Client: How does this starting antibody Fv sit on its target, the NFACT RNA-binding domain-containing protein from Coccolithovirus?

Target: MRTYTLESNNKVYVGQNARDNEEMVLFFNEFDALWFHIEDESGPHVIVESASATDIKEASRYARGNHIGKCTVMYCNIRELSKNHKCAVGEFITPENYNTVTLKK

Starting design: VH: EVQLVESGAEVKKPGSSVKVSCKASGDSFGDYRISWVRQAPGQGLEWMGGILPVAGKANYAQKFQGRVTITADESTSTAYMELSSLRSEDTAVYYCARGPYYYDDSSGRYKPRAVWGQGTTVTVSS VL: QSALTQPASVSGSLGQSVTISCTGSSSNIGRFGLVSWYQQHPGKAPNLMIYDITRASGVSNRFSGSKSGNTASLTISGLQAEDEADYYCSSFAKGKGRVFGGGTKLTVL

The predicted pose of the binder on its target:
Amino acid sequence: MRTYTLESNNKVYVGQNARDNEEMVLFFNEFDALWFHIEDESGPHVIVESASATDIKEASRYARGNHIGKCTVMYCNIRELSKNHKCAVGEFITPENYNTVTLKK
Amino acid sequence: EVQLVESGAEVKKPGSSVKVSCKASGDSFGDYRISWVRQAPGQGLEWMGGILPVAGKANYAQKFQGRVTITADESTSTAYMELSSLRSEDTAVYYCARGPYYYDDSSGRYKPRAVWGQGTTVTVSS
Amino acid sequence: QSALTQPASVSGSLGQSVTISCTGSSSNIGRFGLVSWYQQHPGKAPNLMIYDITRASGVSNRFSGSKSGNTASLTISGLQAEDEADYYCSSFAKGKGRVFGGGTKLTVL
């Protein structure tokens, strides 16, 4: 996984593959953290230990990954994620009422 | 191939501290959790905590909160577990472990695999 | 007490099958379903046999894992003398990291 520093000086963690994505969710479940992922597409998992609007918006840009154009990024508290028998390594089930950020272009 | 090599056995007095090292060979030390698990004589496995080196963050089992410190040094690919205020009940074999899965480059898939250190015997006696 | 309950011991004769249960709760096995099974021979480090329901590399197909609700099971068919060991399950627990079962001693008769 990769670590970046946000403008707030808080860290954001970005998964590079399914292994990273699984380990990040399982590890950070012990902390008060937000989890981000692009809606309805494959992409990186992104974690930030912050709930500020500026950090949320900045973190959501990392979850875009290689997507070009307008997209929607979902986010929720990491402890709201679960797995069922269909989930592969690095895949999780989001809660029904997750939050979103719309990214332009 | 990943290997975990732990520091040698230690004999300690009650009230002292012990610090066990776990050196990893191979790539990607920072991206994989290193867990610490102990086993007292004739007893089961007990998870103590773990660290994700790239995040610089450790988590701990409730039982050990306040007595255990887990750290990592990416430059030497080494994790450390320090247990303070030792009691006779802390006599055990201390393992470091990595897994339980890894990325298999040849297949492009994740496969179950764990790597355990050889174990470090810590004896606490007066 | 361990959050994951295993029988203290099980036994079987050569060539038979045995099943070892591991029962948790909705906050661990029922939440993520990711149960690891470890085999441990005396004086040695544990060895991963199964993650979730998938065998580790090099593990005989006589070992199989299954899960239902809050319970995972390890089944060993065609028992051999070398299967005599201690067996542990392990799972993630919501907000708590990892937990281990208390262990099961398998005796091959």

Consultant: All structures and outcomes here are computed rather than measured. Numbering is sequential along each chain. The heavy chain covers target Met1, Phe27, Phe28 and Phe31, with salt bridges to Glu23 and Glu49. The light chain meets target Leu26, Asn29 and Glu30 in a helix, and the loop from Leu81 to Lys83. This is our initial template, meaning the best design so far.

Client: What does tyrosine in place of light-chain Arg98 do?

Consultant: It is predicted to be tolerated, and the template stays. The CDR-L3 arginine has no steady target contact, and tyrosine only grazes target Leu26, so little seems at stake.

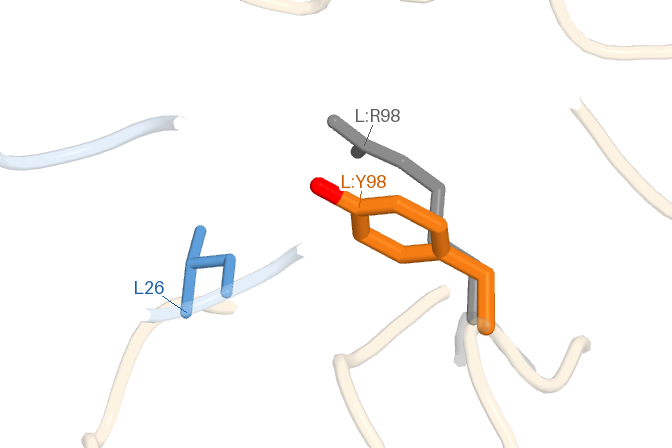
Tyrosine in place of light-chain Arg98 near target Leu26, with the old side chain gray, the new orange and the target blue. Only one of the repeated predictions is pictured each time, with dashes for its possible hydrogen bonds; the text counts only contacts that most of the models share.

Client: And proline in place of light-chain Phe32?

Consultant: Predicted binding is weaker. This CDR-L1 ring rests against target Leu26, Ser82, Lys83 and Phe92. Proline yields no reliable pose, so blaming the lost ring is an inference.

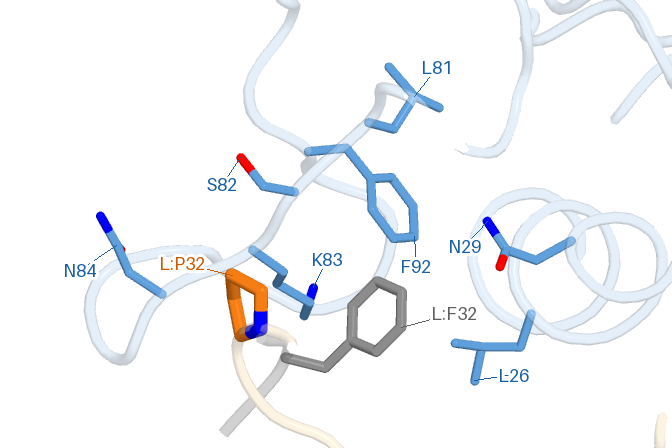
Proline in place of light-chain Phe32, with target Leu26, Lys83 and Phe92.

Client: What about asparagine in place of light-chain Arg31?

Consultant: Predicted affinity is about level, so arginine stays. From CDR-L1, it hydrogen-bonds to the backbone of target Leu81, whereas asparagine only brushes that loop. Light-chain Lys94 picks up a bond to Leu81, perhaps compensating.

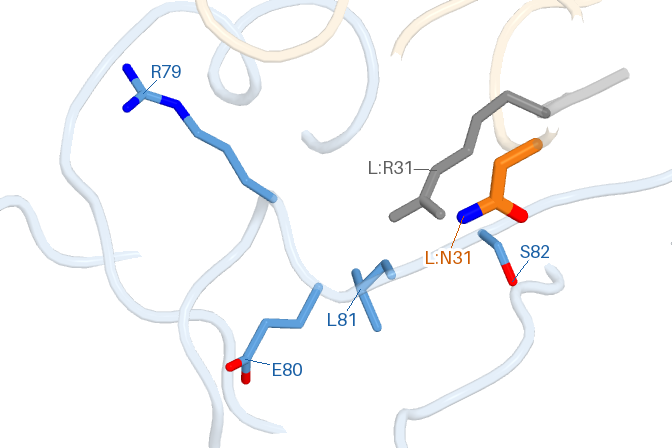
Asparagine in place of light-chain Arg31, with target Leu81 and Ser82.

Client: Histidine in place of heavy-chain Tyr32?

Consultant: The modelled interface fares about the same, and the template stands. Either ring in CDR-H1 lies against target Arg19. Heavy-chain Arg33 loses its salt bridge to target Glu23 without evident cost.

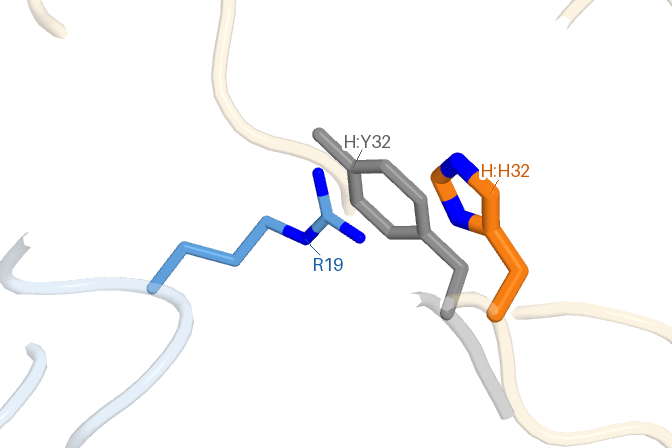
Histidine in place of heavy-chain Tyr32, beside target Arg19.

Client: How does tyrosine in place of heavy-chain Val54 fare?

Consultant: It is predicted to be damaging. Valine in CDR-H2 touches target Met1. Tyrosine may be too bulky, but this design cannot be placed with confidence, leaving the cause uncertain.

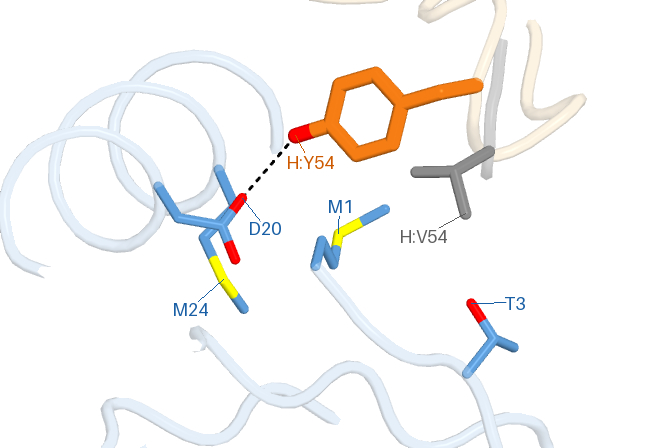
Tyrosine in place of heavy-chain Val54, with target Met1, Thr3 and Met24.

Client: And threonine in place of heavy-chain Arg33?

Consultant: Predicted binding is far stronger, and this becomes the template. The salt bridge from CDR-H1 to target Glu23 gives way to side-chain and backbone hydrogen bonds, while contact with target Phe27 persists. A short polar residue probably lets the loop settle closer to the helix.

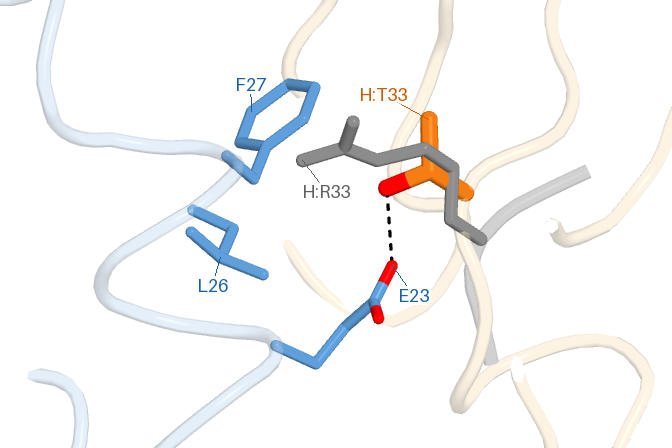
Threonine in place of heavy-chain Arg33, with target Glu23, Leu26 and Phe27.

Client: What about isoleucine in place of heavy-chain Val54?

Consultant: The modelled interface improves, and the change joins the template. Both residues touch target Met1, so the contacts do not clearly explain the gain. An extra carbon may fill the space better without tyrosine's bulk.

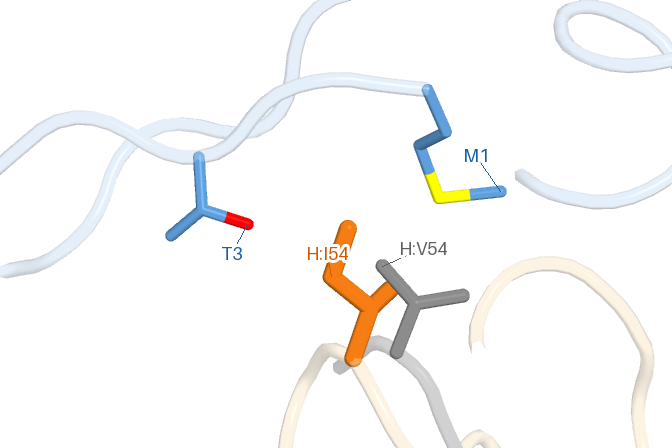
Isoleucine in place of heavy-chain Val54, with target Met1 and Thr3.

Client: Aspartate in place of light-chain Leu34?

Consultant: Predicted affinity is much lower. Leucine in CDR-L1 sits against target Leu26 and Lys83, while aspartate scarcely reaches Leu26 and forms no salt bridge with the lysine. A charge beside that hydrophobic surface is probably costly.

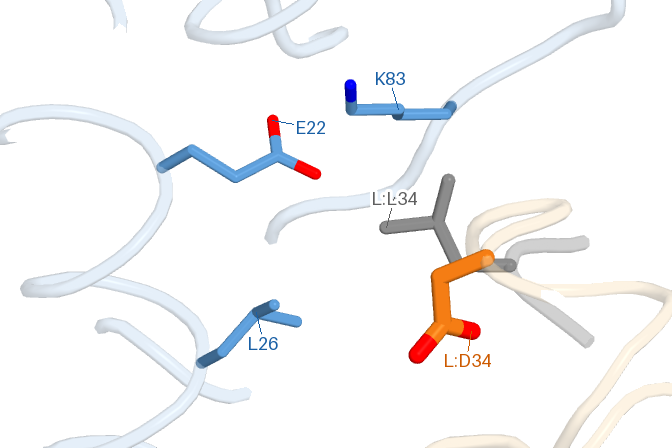
Aspartate in place of light-chain Leu34, with target Glu22, Leu26 and Lys83.

Client: What happens with tryptophan in place of heavy-chain Lys57?

Consultant: The modelled interface deteriorates sharply. This CDR-H2 lysine lies along target Phe27, Phe28 and Phe31 and pairs its charge with Glu49. Tryptophan cannot make that salt bridge and may not fit, though there is no dependable pose to judge from.

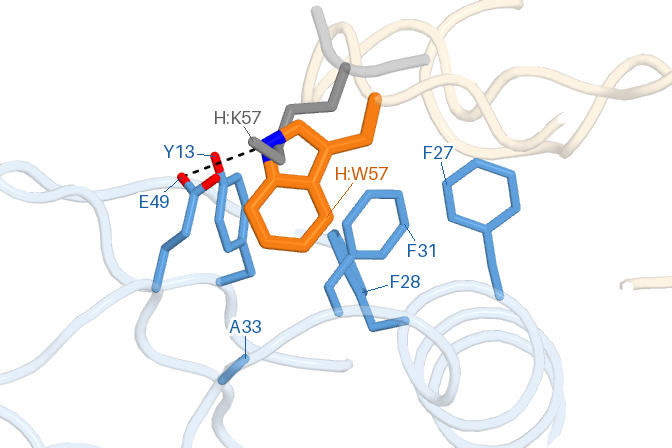
Tryptophan in place of heavy-chain Lys57, with target Phe27, Phe28, Phe31 and Glu49.

Client: And isoleucine in place of heavy-chain Thr33?

Consultant: That is predicted to be severely damaging. Isoleucine still touches target Glu23 and Phe27, but the hydrogen bonds to Glu23 disappear. Since both residues are beta-branched, threonine's advantage likely lies in its hydroxyl and smaller size.

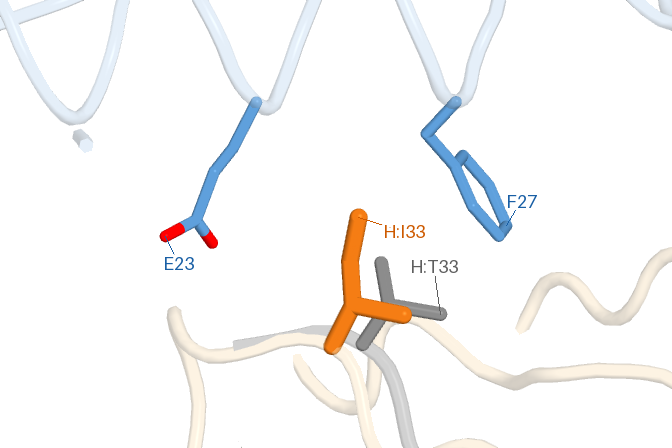
Isoleucine in place of heavy-chain Thr33, with target Glu23 and Phe27.

Client: Isoleucine in place of light-chain Phe32?

Consultant: Predicted binding is far weaker. Phenylalanine spans target Leu26, Asn29, Ser82, Lys83 and Phe92, and isoleucine retains only Leu26. Together with the proline design, this suggests that hydrophobicity is insufficient without the ring's reach.

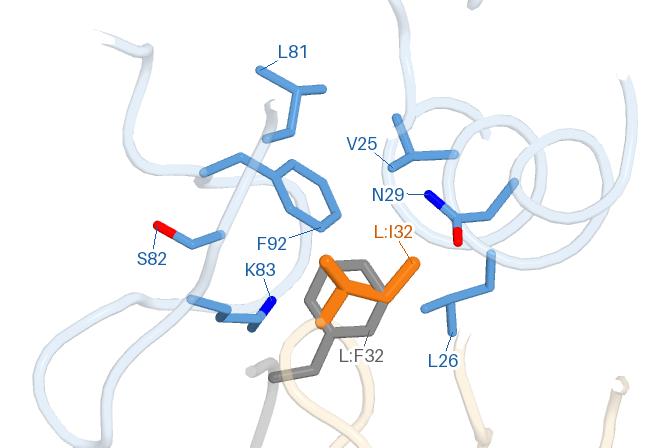
Isoleucine in place of light-chain Phe32, with target Leu26, Ser82, Lys83 and Phe92.

Client: How about tyrosine in place of light-chain Arg31?

Consultant: It is predicted to be advantageous and enters the template. Arginine hydrogen-bonds to target Asn29 and the backbone of Ile78, Arg79 and Leu81. Tyrosine keeps the Asn29 and Arg79 bonds and lays its ring against Asn29. Light-chain Phe92 and Gly95 also gain contact with that asparagine, so a snugger fit there may outweigh the lost bonds.

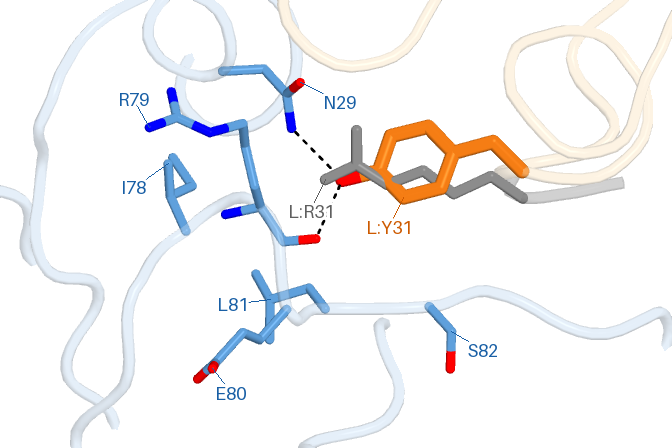
Tyrosine in place of light-chain Arg31, with target Asn29, Arg79 and Leu81.

Client: And tyrosine in place of heavy-chain Leu52?

Consultant: Predicted affinity hardly moves, so leucine stays. From CDR-H2, it touches target Met1, Phe27 and Phe28, and tyrosine trades Phe28 for Glu23 and Met24. The wider footprint brings no apparent benefit.

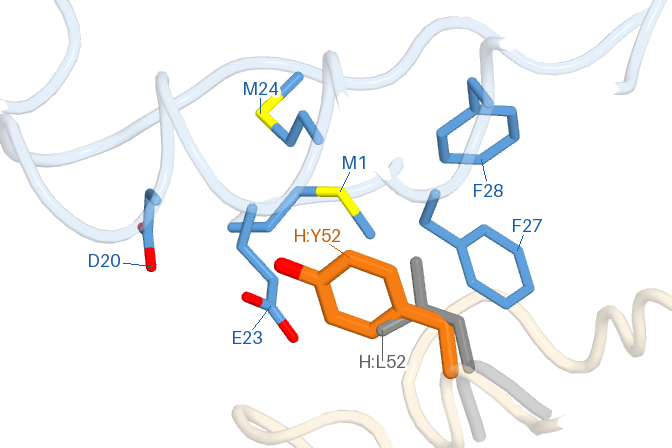
Tyrosine in place of heavy-chain Leu52, with target Met1, Glu23, Met24 and Phe27.

Client: What does valine in place of heavy-chain Ala55 do?

Consultant: The change is predicted to be tolerated, leaving the template as it is. Alanine in CDR-H2 meets target Tyr13, and valine adds Phe27 and Phe28. However, heavy-chain Thr33, Leu52 and Ile54 lose some packing, which may cancel the gain.

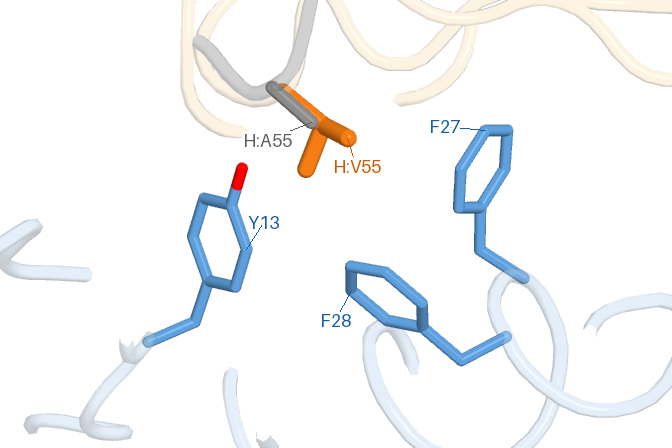
Valine in place of heavy-chain Ala55, with target Tyr13, Phe27 and Phe28.

Client: Phenylalanine in place of heavy-chain Asp31?

Consultant: The modelled interface deteriorates. Although this CDR-H1 aspartate lies near the like charge of target Asp20, it touches Met1 and makes a backbone hydrogen bond to Arg19. Phenylalanine only skims target Met1 and Glu23, so removing the repulsion apparently does not repay the lost contacts.

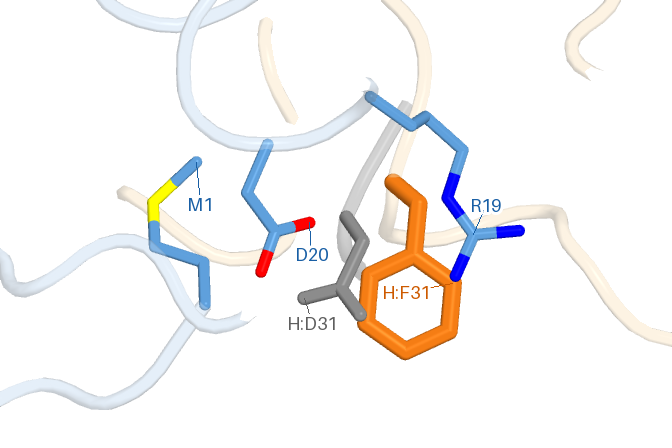
Phenylalanine in place of heavy-chain Asp31, with target Met1, Arg19 and Asp20.

Client: How does aspartate in place of heavy-chain Leu52 fare?

Consultant: Predicted affinity is lower. Aspartate keeps target Phe27 but loses Met1 and Phe28, and heavy-chain Thr33 loses a hydrogen bond to target Glu23. Since tyrosine is tolerated, this patch seems to prefer a sizeable uncharged residue.

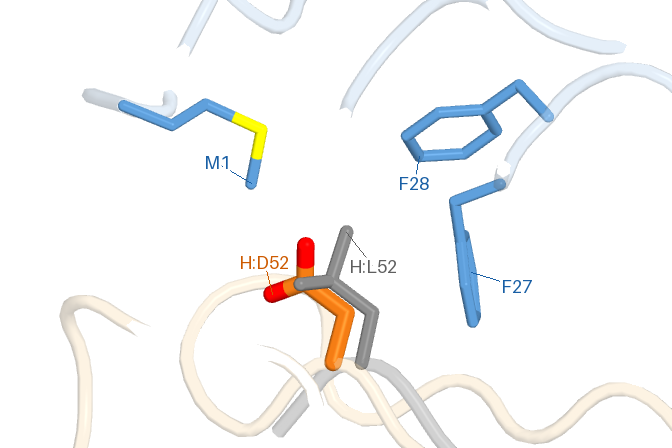
Aspartate in place of heavy-chain Leu52, with target Met1, Phe27 and Phe28.

Client: What about lysine in place of light-chain Tyr31?

Consultant: Predicted binding is weaker, so tyrosine stays. Lysine bonds to the backbone of target Arg79 and Leu81 but gives up tyrosine's hydrogen bond and packing with Asn29. Engaging Asn29 appears to matter more than adding backbone bonds.

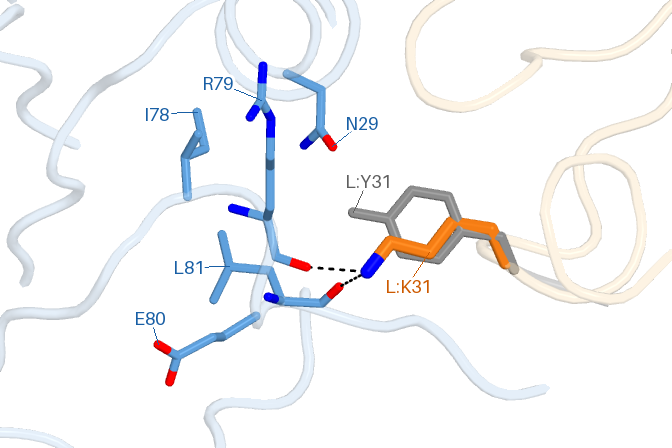
Lysine in place of light-chain Tyr31, with target Asn29, Arg79 and Leu81.

Client: Which design is best overall?

Consultant: The one with threonine in place of heavy-chain Arg33, isoleucine in place of heavy-chain Val54 and tyrosine in place of light-chain Arg31. Its predicted binding is far stronger than the starting design's, and its interface is modelled with confidence.

Its sequence: VH: EVQLVESGAEVKKPGSSVKVSCKASGDSFGDYTISWVRQAPGQGLEWMGGILPIAGKANYAQKFQGRVTITADESTSTAYMELSSLRSEDTAVYYCARGPYYYDDSSGRYKPRAVWGQGTTVTVSS VL: QSALTQPASVSGSLGQSVTISCTGSSSNIGYFGLVSWYQQHPGKAPNLMIYDITRASGVSNRFSGSKSGNTASLTISGLQAEDEADYYCSSFAKGKGRVFGGGTKLTVL

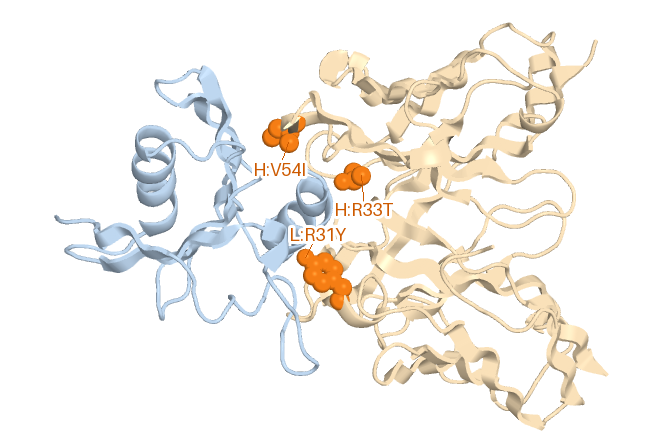
The whole final complex, with the target pale blue, the binder pale orange and the side chains that differ from the start as orange spheres.

Client: So what does this target want from a binder?

Consultant: On the heavy chain, the predictions favor a small hydrogen-bonding residue at 33, facing target Glu23, and lysine at 57, reaching across the target's phenylalanines to Glu49. Near target Met1, they favor a medium aliphatic residue at 54 and leucine or tyrosine at 52.

On the light chain, they favor tyrosine at 31 against target Asn29, phenylalanine at 32 spanning helix and loop, and leucine at 34 beside target Leu26.

They disfavor aspartate at heavy-chain 52 or light-chain 34, large aromatics at heavy-chain 31, 54 or 57, and arginine or isoleucine at heavy-chain 33. They also argue against giving up the ring at light-chain 31 or 32.